The starting design was a nanobody of 124 residues, modelled against an HTH hxlR-type domain-containing protein from Bacillota.

Target sequence: MQQTEETELFVECPVASVQKVVRGKWSMVILSFLRHKTLRFGALSRKMPMVTQANLTKELRMLESYGLIHREVYPQVPPKVEYSLTEMGHKFMPVLDALETFASTYESENEKVVNP

Starting nanobody: QVQLQESGGGLVQPGSSLRLSCAASGFTFSEYSMHWVRQAPGKGPEWVSSIFVFFGLTNYATSVKGRFSISRDNPSKTLYLQMNSLRPEDSAVYYCAADDPYDDSEEPPGYTYRGQGTQVTVSS

A model of the two together, with the target as the first chain:
């Protein structure tokens, strides 16, 4: 009756459980592209030419698994695959806006330090 | 009417620097991601660098990273590419391109707008 104490030492922080969303190298950029429009895989790929198709697929699957984007496959030849924000994806947009605003401030302050 | 006009190309020796400019008009420049793409004779287009509309994020092809620097000036609607330590393999026509974040085109090069290009020749 003494072995379960280690699991009680790790309190889950609600913010920590969503921080993995922003750890993806391209996650916030992908969400920004999908903010106002459903896009096909090829369109996302050409917008991000530095990202391999394999890595783009990995990022999209991650965002889908987090419930932020929806993947729709249309049974045609060749198959059409589209991505759009879910309801939760849309609720994330104000968080992304706040991060973008902070990033602008942060970059301005770092430029003053680096370029006195 | 949308226009992208590249300038600043020329004939230079290896190790030289050039700064390319791309003057944009006819669209809301600050709302577009901007790219540099180059094409050597007999080859397909090669992506060089991007500056995204989001977060000021920049990225570079491995072949130019550390030598090239992309930047933009939204008030003057101008995109730049600073090219340092130029090599003969950098010789190409350099195009600036704008990508509408809402354009659903899948075909490469799928950029919404592309300029006419400026020639860069690096030769000893």
């Amino acid at each position: 009756m003494q072995q379960t104490e280690e699991t009680e030492l790790f309190v889950e922080c609600p913010v920590a459980s969503v921080q993995k969303v922003v750890r993806g190298k391209w996650s916030m950029v992908i969400l920004s592209f999908l903010r106002h429009k459903t896009l096909r895989f090829g369109a996302l790929s050409r917008k991000m030419p530095m990202v391999t198709q394999a890595n783009l697929t990995k990022e999209l699957r991650m965002l889908e698994s987090y419930g932020l984007i929806h993947r729709e496959v249309y049974p045609q030849v060749p198959p059409k695959v589209e991505y759009s924000l879910t309801e939760m994806g849309h609720k994330f947009m104000p968080v992304l806006d706040a991060l973008e605003t902070f990033a602008s401030t942060y970059e301005s302050e770092n430029e003053k330090v680096v370029n006195p | 009417q949308v226009q992208l006009q590249e300038s600043g190309g020329g004939l230079v020796q290896p190790g030289s620097s050039l700064r390319l400019s791309c003057a944009a008009s006819g669209f809301t420049f600050s709302e577009y991601s901007m790219h540099w793409v180059r094409q050597a004779p007999g080859k397909g287009p090669e992506w060089v660098s991007s500056i995204f509309v989001f977060f000021g994020l920049t990225n570079y092809a491995t072949s130019v990273k550390g030598r090239f620097s992309i930047s933009r000036d939204n008030p003057s609607k101008t995109l730049y590419l600073q090219m340092n330590s130029l090599r003969p393999e950098d010789s190409a026509v350099y195009y600036c391109a704008a990508d509408d974040p809402y354009d659903d085109s899948e075909e490469p090069p799928g950029y919404t707008y592309r300029g006419q290009g400026t020639q860069v020749t690096v030769s000893s």

The nanobody sat across two kinds of surface. Its CDR2 residues F52, F54 and F55 (numbered sequentially, not by an antibody scheme) covered a largely hydrophobic, helical patch that included the target's M28, V29, F33 and L96, while framework residue W47 rested on the target's P49 and M50. Its acidic CDR3 met the target's basic R40, R46 and K47. All structures and binding effects described here are computed predictions, not measurements.

The first design, F52P, was predicted to bind worse than the start. The phenylalanine had lain against the target's W26, V29, F33, M48 and M50, and with proline the complex could not be modelled reliably. Losing a broad aromatic face while constraining the backbone probably disrupted this hydrophobic cluster.

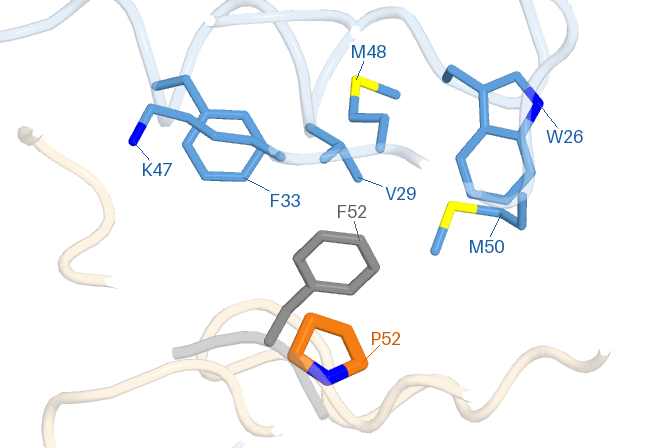
F52P beside target W26, V29, F33, M48 and M50, with the old side chain gray, the new one orange and the target's residues blue. Here and below, any dashes link polar atoms that lie close in one sampled model; a bond that most other predictions lack is treated as absent in the text.

D104N was predicted to bind better and became the incumbent, the best design so far and the basis for the next mutation. The aspartate had formed a salt bridge with target R40 but also sat near the negative charge of target E82. Asparagine gave up the bridge and a hydrogen bond from its own backbone, yet still touched target L39 and R40 and bonded to the latter's backbone. Relief from repulsion may have outweighed the lost attraction.

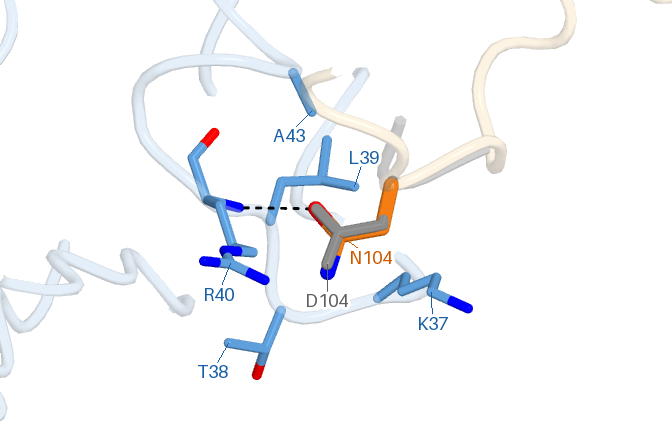
D104N with target K37, T38, L39, R40 and A43.

Adding F54L gave a design predicted to bind far better, and it was carried forward. Phenylalanine had contacted target S32 and F33, whereas leucine settled among M28, V29, S32 and L96. Nearby, binder F55 exchanged target V29 for L99 and A103, and binder P101 moved from target F33 to H36. The smaller, branched side chain seemed to fit between the helices and let its neighbours reseat.

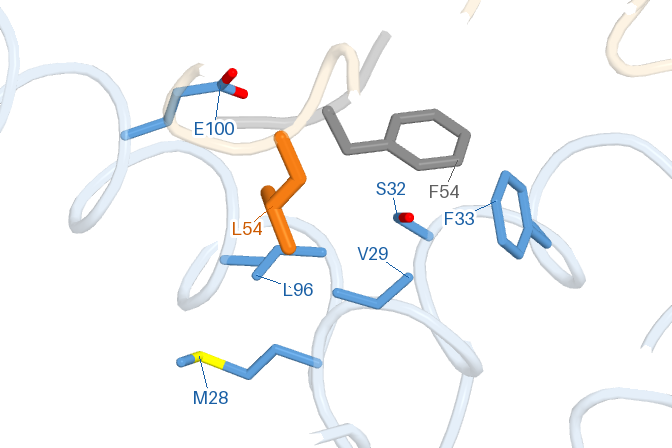
F54L among target M28, V29, S32, F33 and L96.

With D100W, the nanobody was predicted to bind far worse, and no dependable placement emerged. The aspartate had bonded to target K47 only through its backbone, so direct side-chain contacts did not explain the loss. A bulky indole may have distorted the loop that presented this bond.

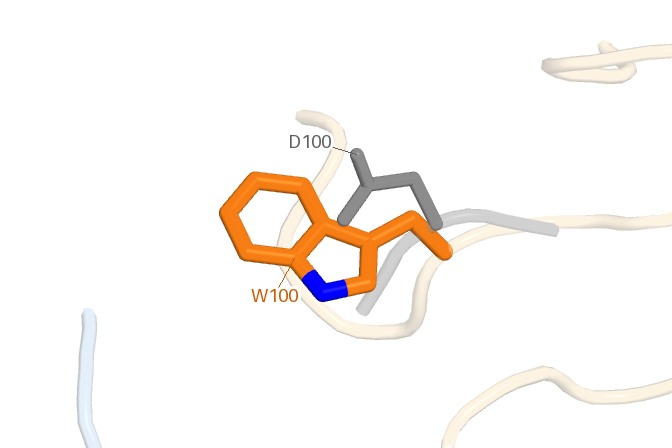
D100W, with no target residue near enough to be drawn.

The P109F design was predicted to bind better and took over as incumbent, retaining D104N and F54L. Proline had made no lasting contact, and phenylalanine only grazed target R46. Elsewhere, binder N104 gained a hydrogen bond to the backbone of target T38 and binder Y111 came against target R46, while binder G110 lost its backbone bond to that arginine. The benefit was probably indirect, arising from an adjustment of CDR3.

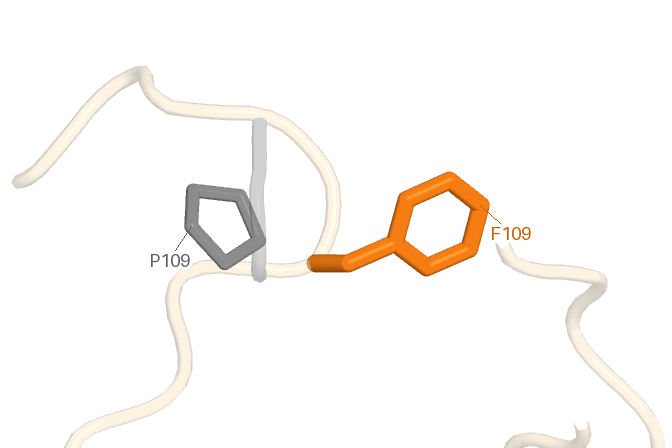
P109F, with no target residue within drawing range.

L54I was predicted to bind about as well as the incumbent, so leucine stayed. Isoleucine preserved the contacts with target V29, S32 and L96 and dropped the one with M28. The site apparently accepted either branching pattern in an aliphatic side chain of this size.

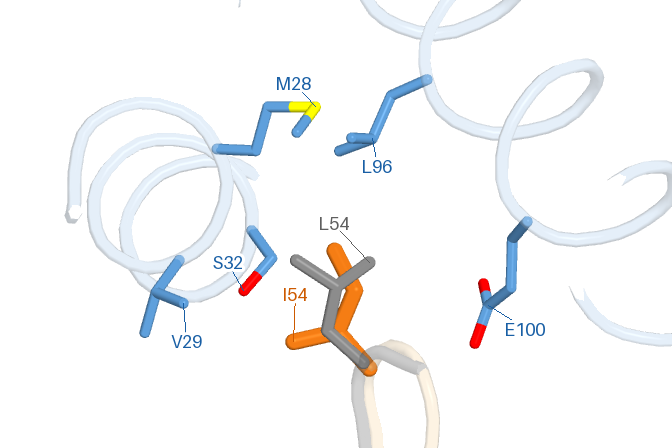
L54I among target M28, V29, S32 and L96.

The reversion L54F yielded a design predicted to bind worse. The ring lay against target S32, F33 and H36, abandoning M28, V29 and L96, and binder F55 slipped from target L99 and A103 back to V29. This mirrored the earlier exchange and suggested that position 54 also governed how its neighbour sat.

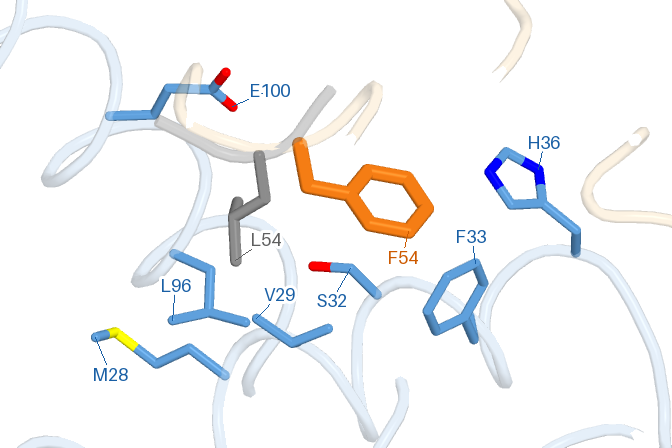
L54F with target M28, V29, S32, F33, H36 and L96.

E106A was predicted to bind far worse. In the incumbent, the glutamate lay against target R40 and G42, forming a salt bridge with the former and a hydrogen bond to the backbone of the latter. A methyl group can make neither bond, and the variant had no trustworthy modelled position. The carboxylate appeared to anchor this part of CDR3.

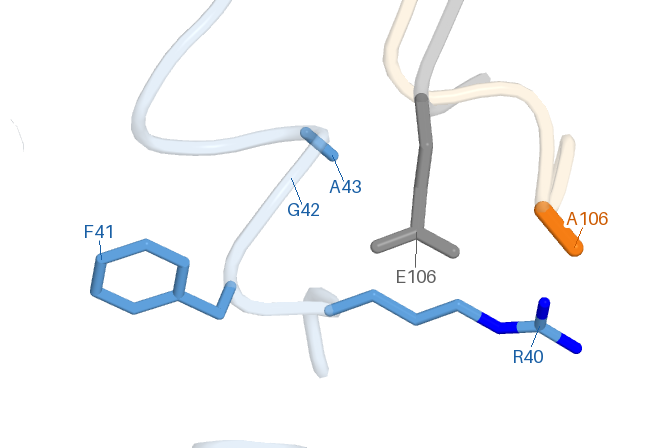
E106A laid onto the earlier design's pose, beside target R40, F41, G42 and A43.

The mutation P101N also produced a design predicted to bind far worse. Proline had rested on target H36, whereas asparagine only skimmed F33, L39 and K47. Binder F52 and L57 picked up target W26 and K25, respectively, but binder L54 lost target L96, and binder E106 and Y111 lost their hydrogen bonds to the target's backbone. Such scattered changes suggested that the rigid proline had helped hold CDR3 in register.

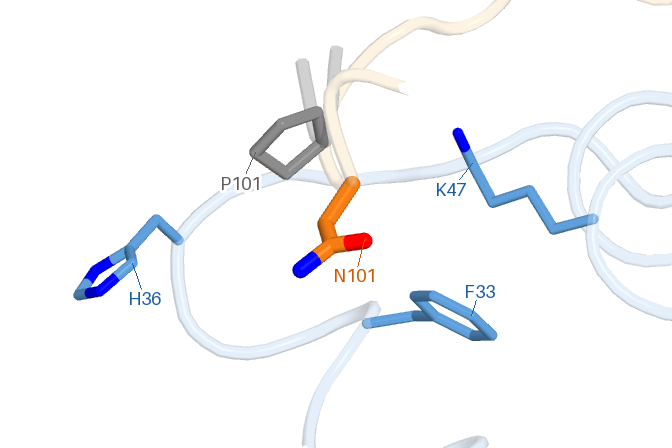
P101N with target F33, H36 and K47.

L54Q was predicted to bind far worse than the incumbent. Glutamine hydrogen-bonded to target S32 and touched F33, but gave up leucine's contacts with target M28, V29 and L96, while binder F52 also lost target V29. The new bond apparently could not compensate for placing a polar amide in a hydrophobic site.

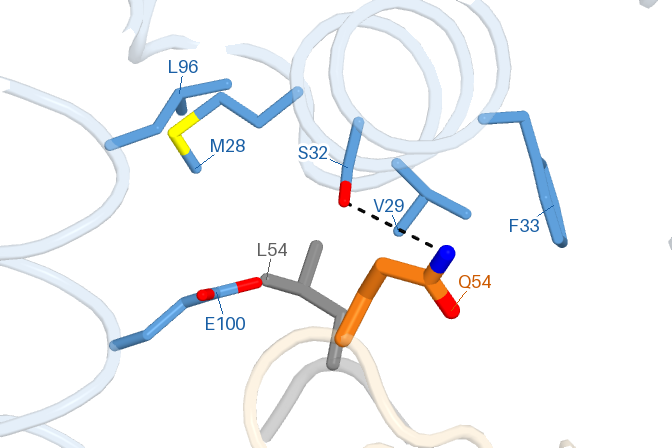
L54Q among target M28, V29, S32, F33 and L96.

In CDR1, S33D was predicted to bind far worse. Serine and aspartate alike just brushed target F33, but binder L54 lost target L96 and binder Y111 lost both its packing and its hydrogen bond with target R46. A larger, charged group near a nonpolar surface may have displaced the surrounding loops.

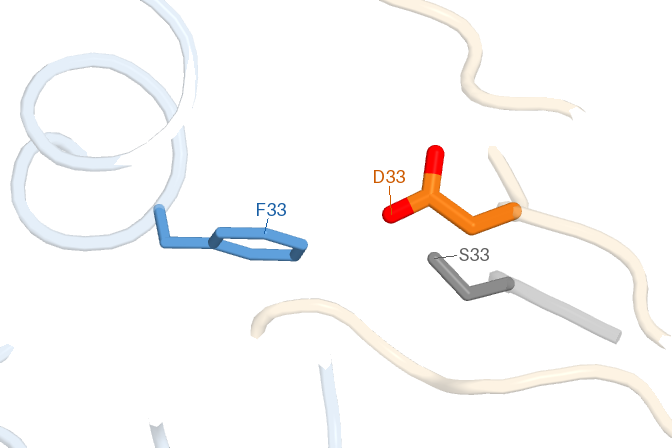
Binder mutation S33D beside target F33.

A design carrying S105M was predicted to bind far worse, and its placement on the target was uncertain. Serine had bonded to target R46 through its backbone, which methionine could in principle also do. The contacts therefore left the result unexplained, although the longer side chain may have crowded the loop.

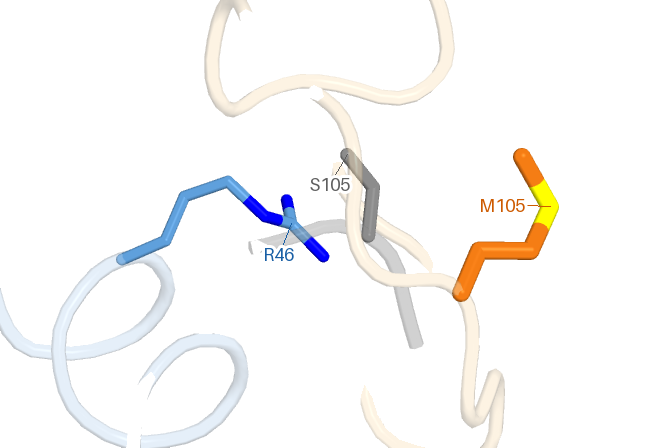
S105M laid onto the earlier design's pose, beside target R46.

E107D left the nanobody predicted to bind worse. Both acids made only glancing contact with target R46. The charge was unchanged and the side chain just a methylene shorter, and nothing in the contacts accounted for the decline.

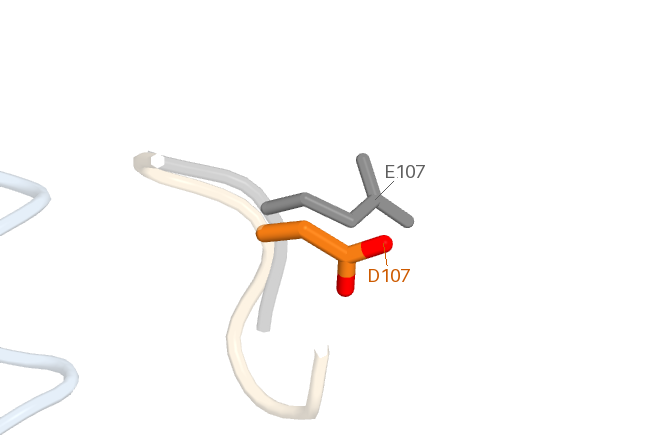
E107D, with no target residue close enough to appear.

The S33A design was predicted to bind worse. The light touch on target F33 disappeared, and binder F52 lost its contact with target M48. Taken with the aspartate result, this suggested that a small, neutral hydroxyl suited the position, perhaps by supporting neighbouring binder residues.

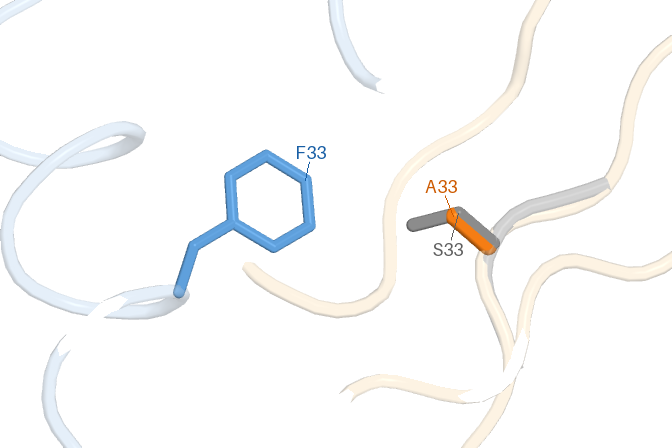
Binder mutation S33A beside target F33.

With F55Y, binding was predicted to be far worse. Tyrosine retained the contacts with target M28, L99, E100 and A103, but its backbone no longer bonded to E100, and binder F52 lost target V29. The added hydroxyl may have been hard to accommodate in this mostly nonpolar site, nudging CDR2 out of place.

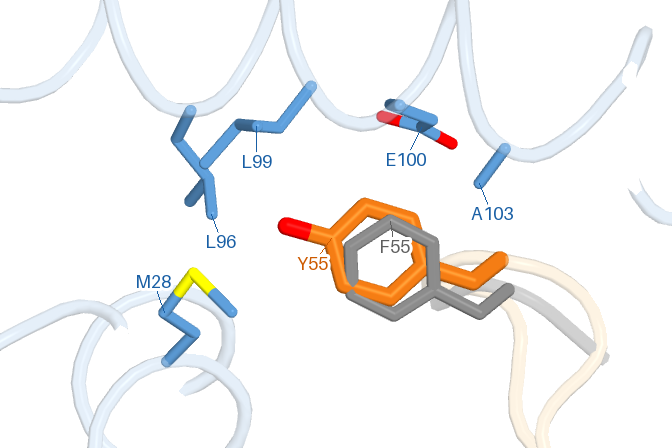
F55Y among target M28, L96, L99, E100 and A103.

F55K was likewise predicted to bind far worse, with no convincing arrangement of the complex. A flexible, charged chain replaced the ring that had covered target M28, L99, E100 and A103. Any attraction to target E100 presumably failed to repay the lost packing and the cost of burying a charge.

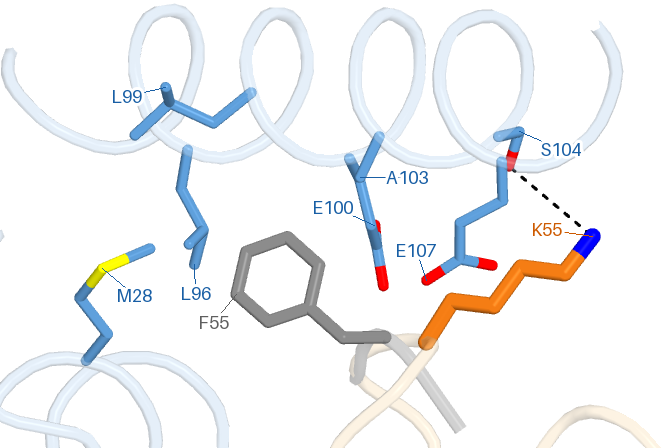
F55K with target M28, L96, L99, E100 and A103.

The best design overall combined F54L, D104N and P109F. It was predicted to bind far better than the start, and its interface was modelled with confidence.

Final nanobody: QVQLQESGGGLVQPGSSLRLSCAASGFTFSEYSMHWVRQAPGKGPEWVSSIFVLFGLTNYATSVKGRFSISRDNPSKTLYLQMNSLRPEDSAVYYCAADDPYDNSEEPFGYTYRGQGTQVTVSS

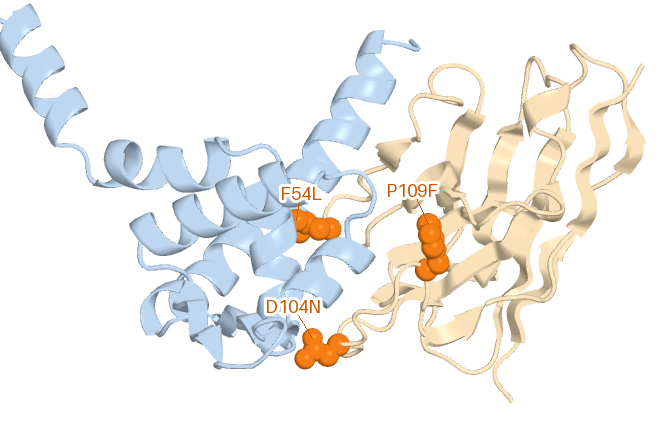
The whole final complex, with the target pale blue, the binder pale orange and the side chains that differ from the start as orange spheres.

Against this target, the predictions favored a binder with a closely fitted hydrophobic CDR2: phenylalanine at 52 and 55, and leucine or isoleucine at 54. Against the target's R40, R46 and K47 they favored an acidic CDR3, with salt bridges from binder D99, D103 and E106, though only the last of these was tested by mutation. The placement of charge mattered, since neutral asparagine was preferred at binder position 104, near target E82.

They also favored binder residues that seemed to shape the loops, namely S33, D100, P101, S105, E107 and F109, even where the side chain made little contact with the target. The changes to avoid were proline at 52, an aromatic or polar residue at 54, a hydroxyl or positive charge at 55, an acid at 33, bulk at 100 or 105, and loss of the proline at 101 or the carboxylate at 106.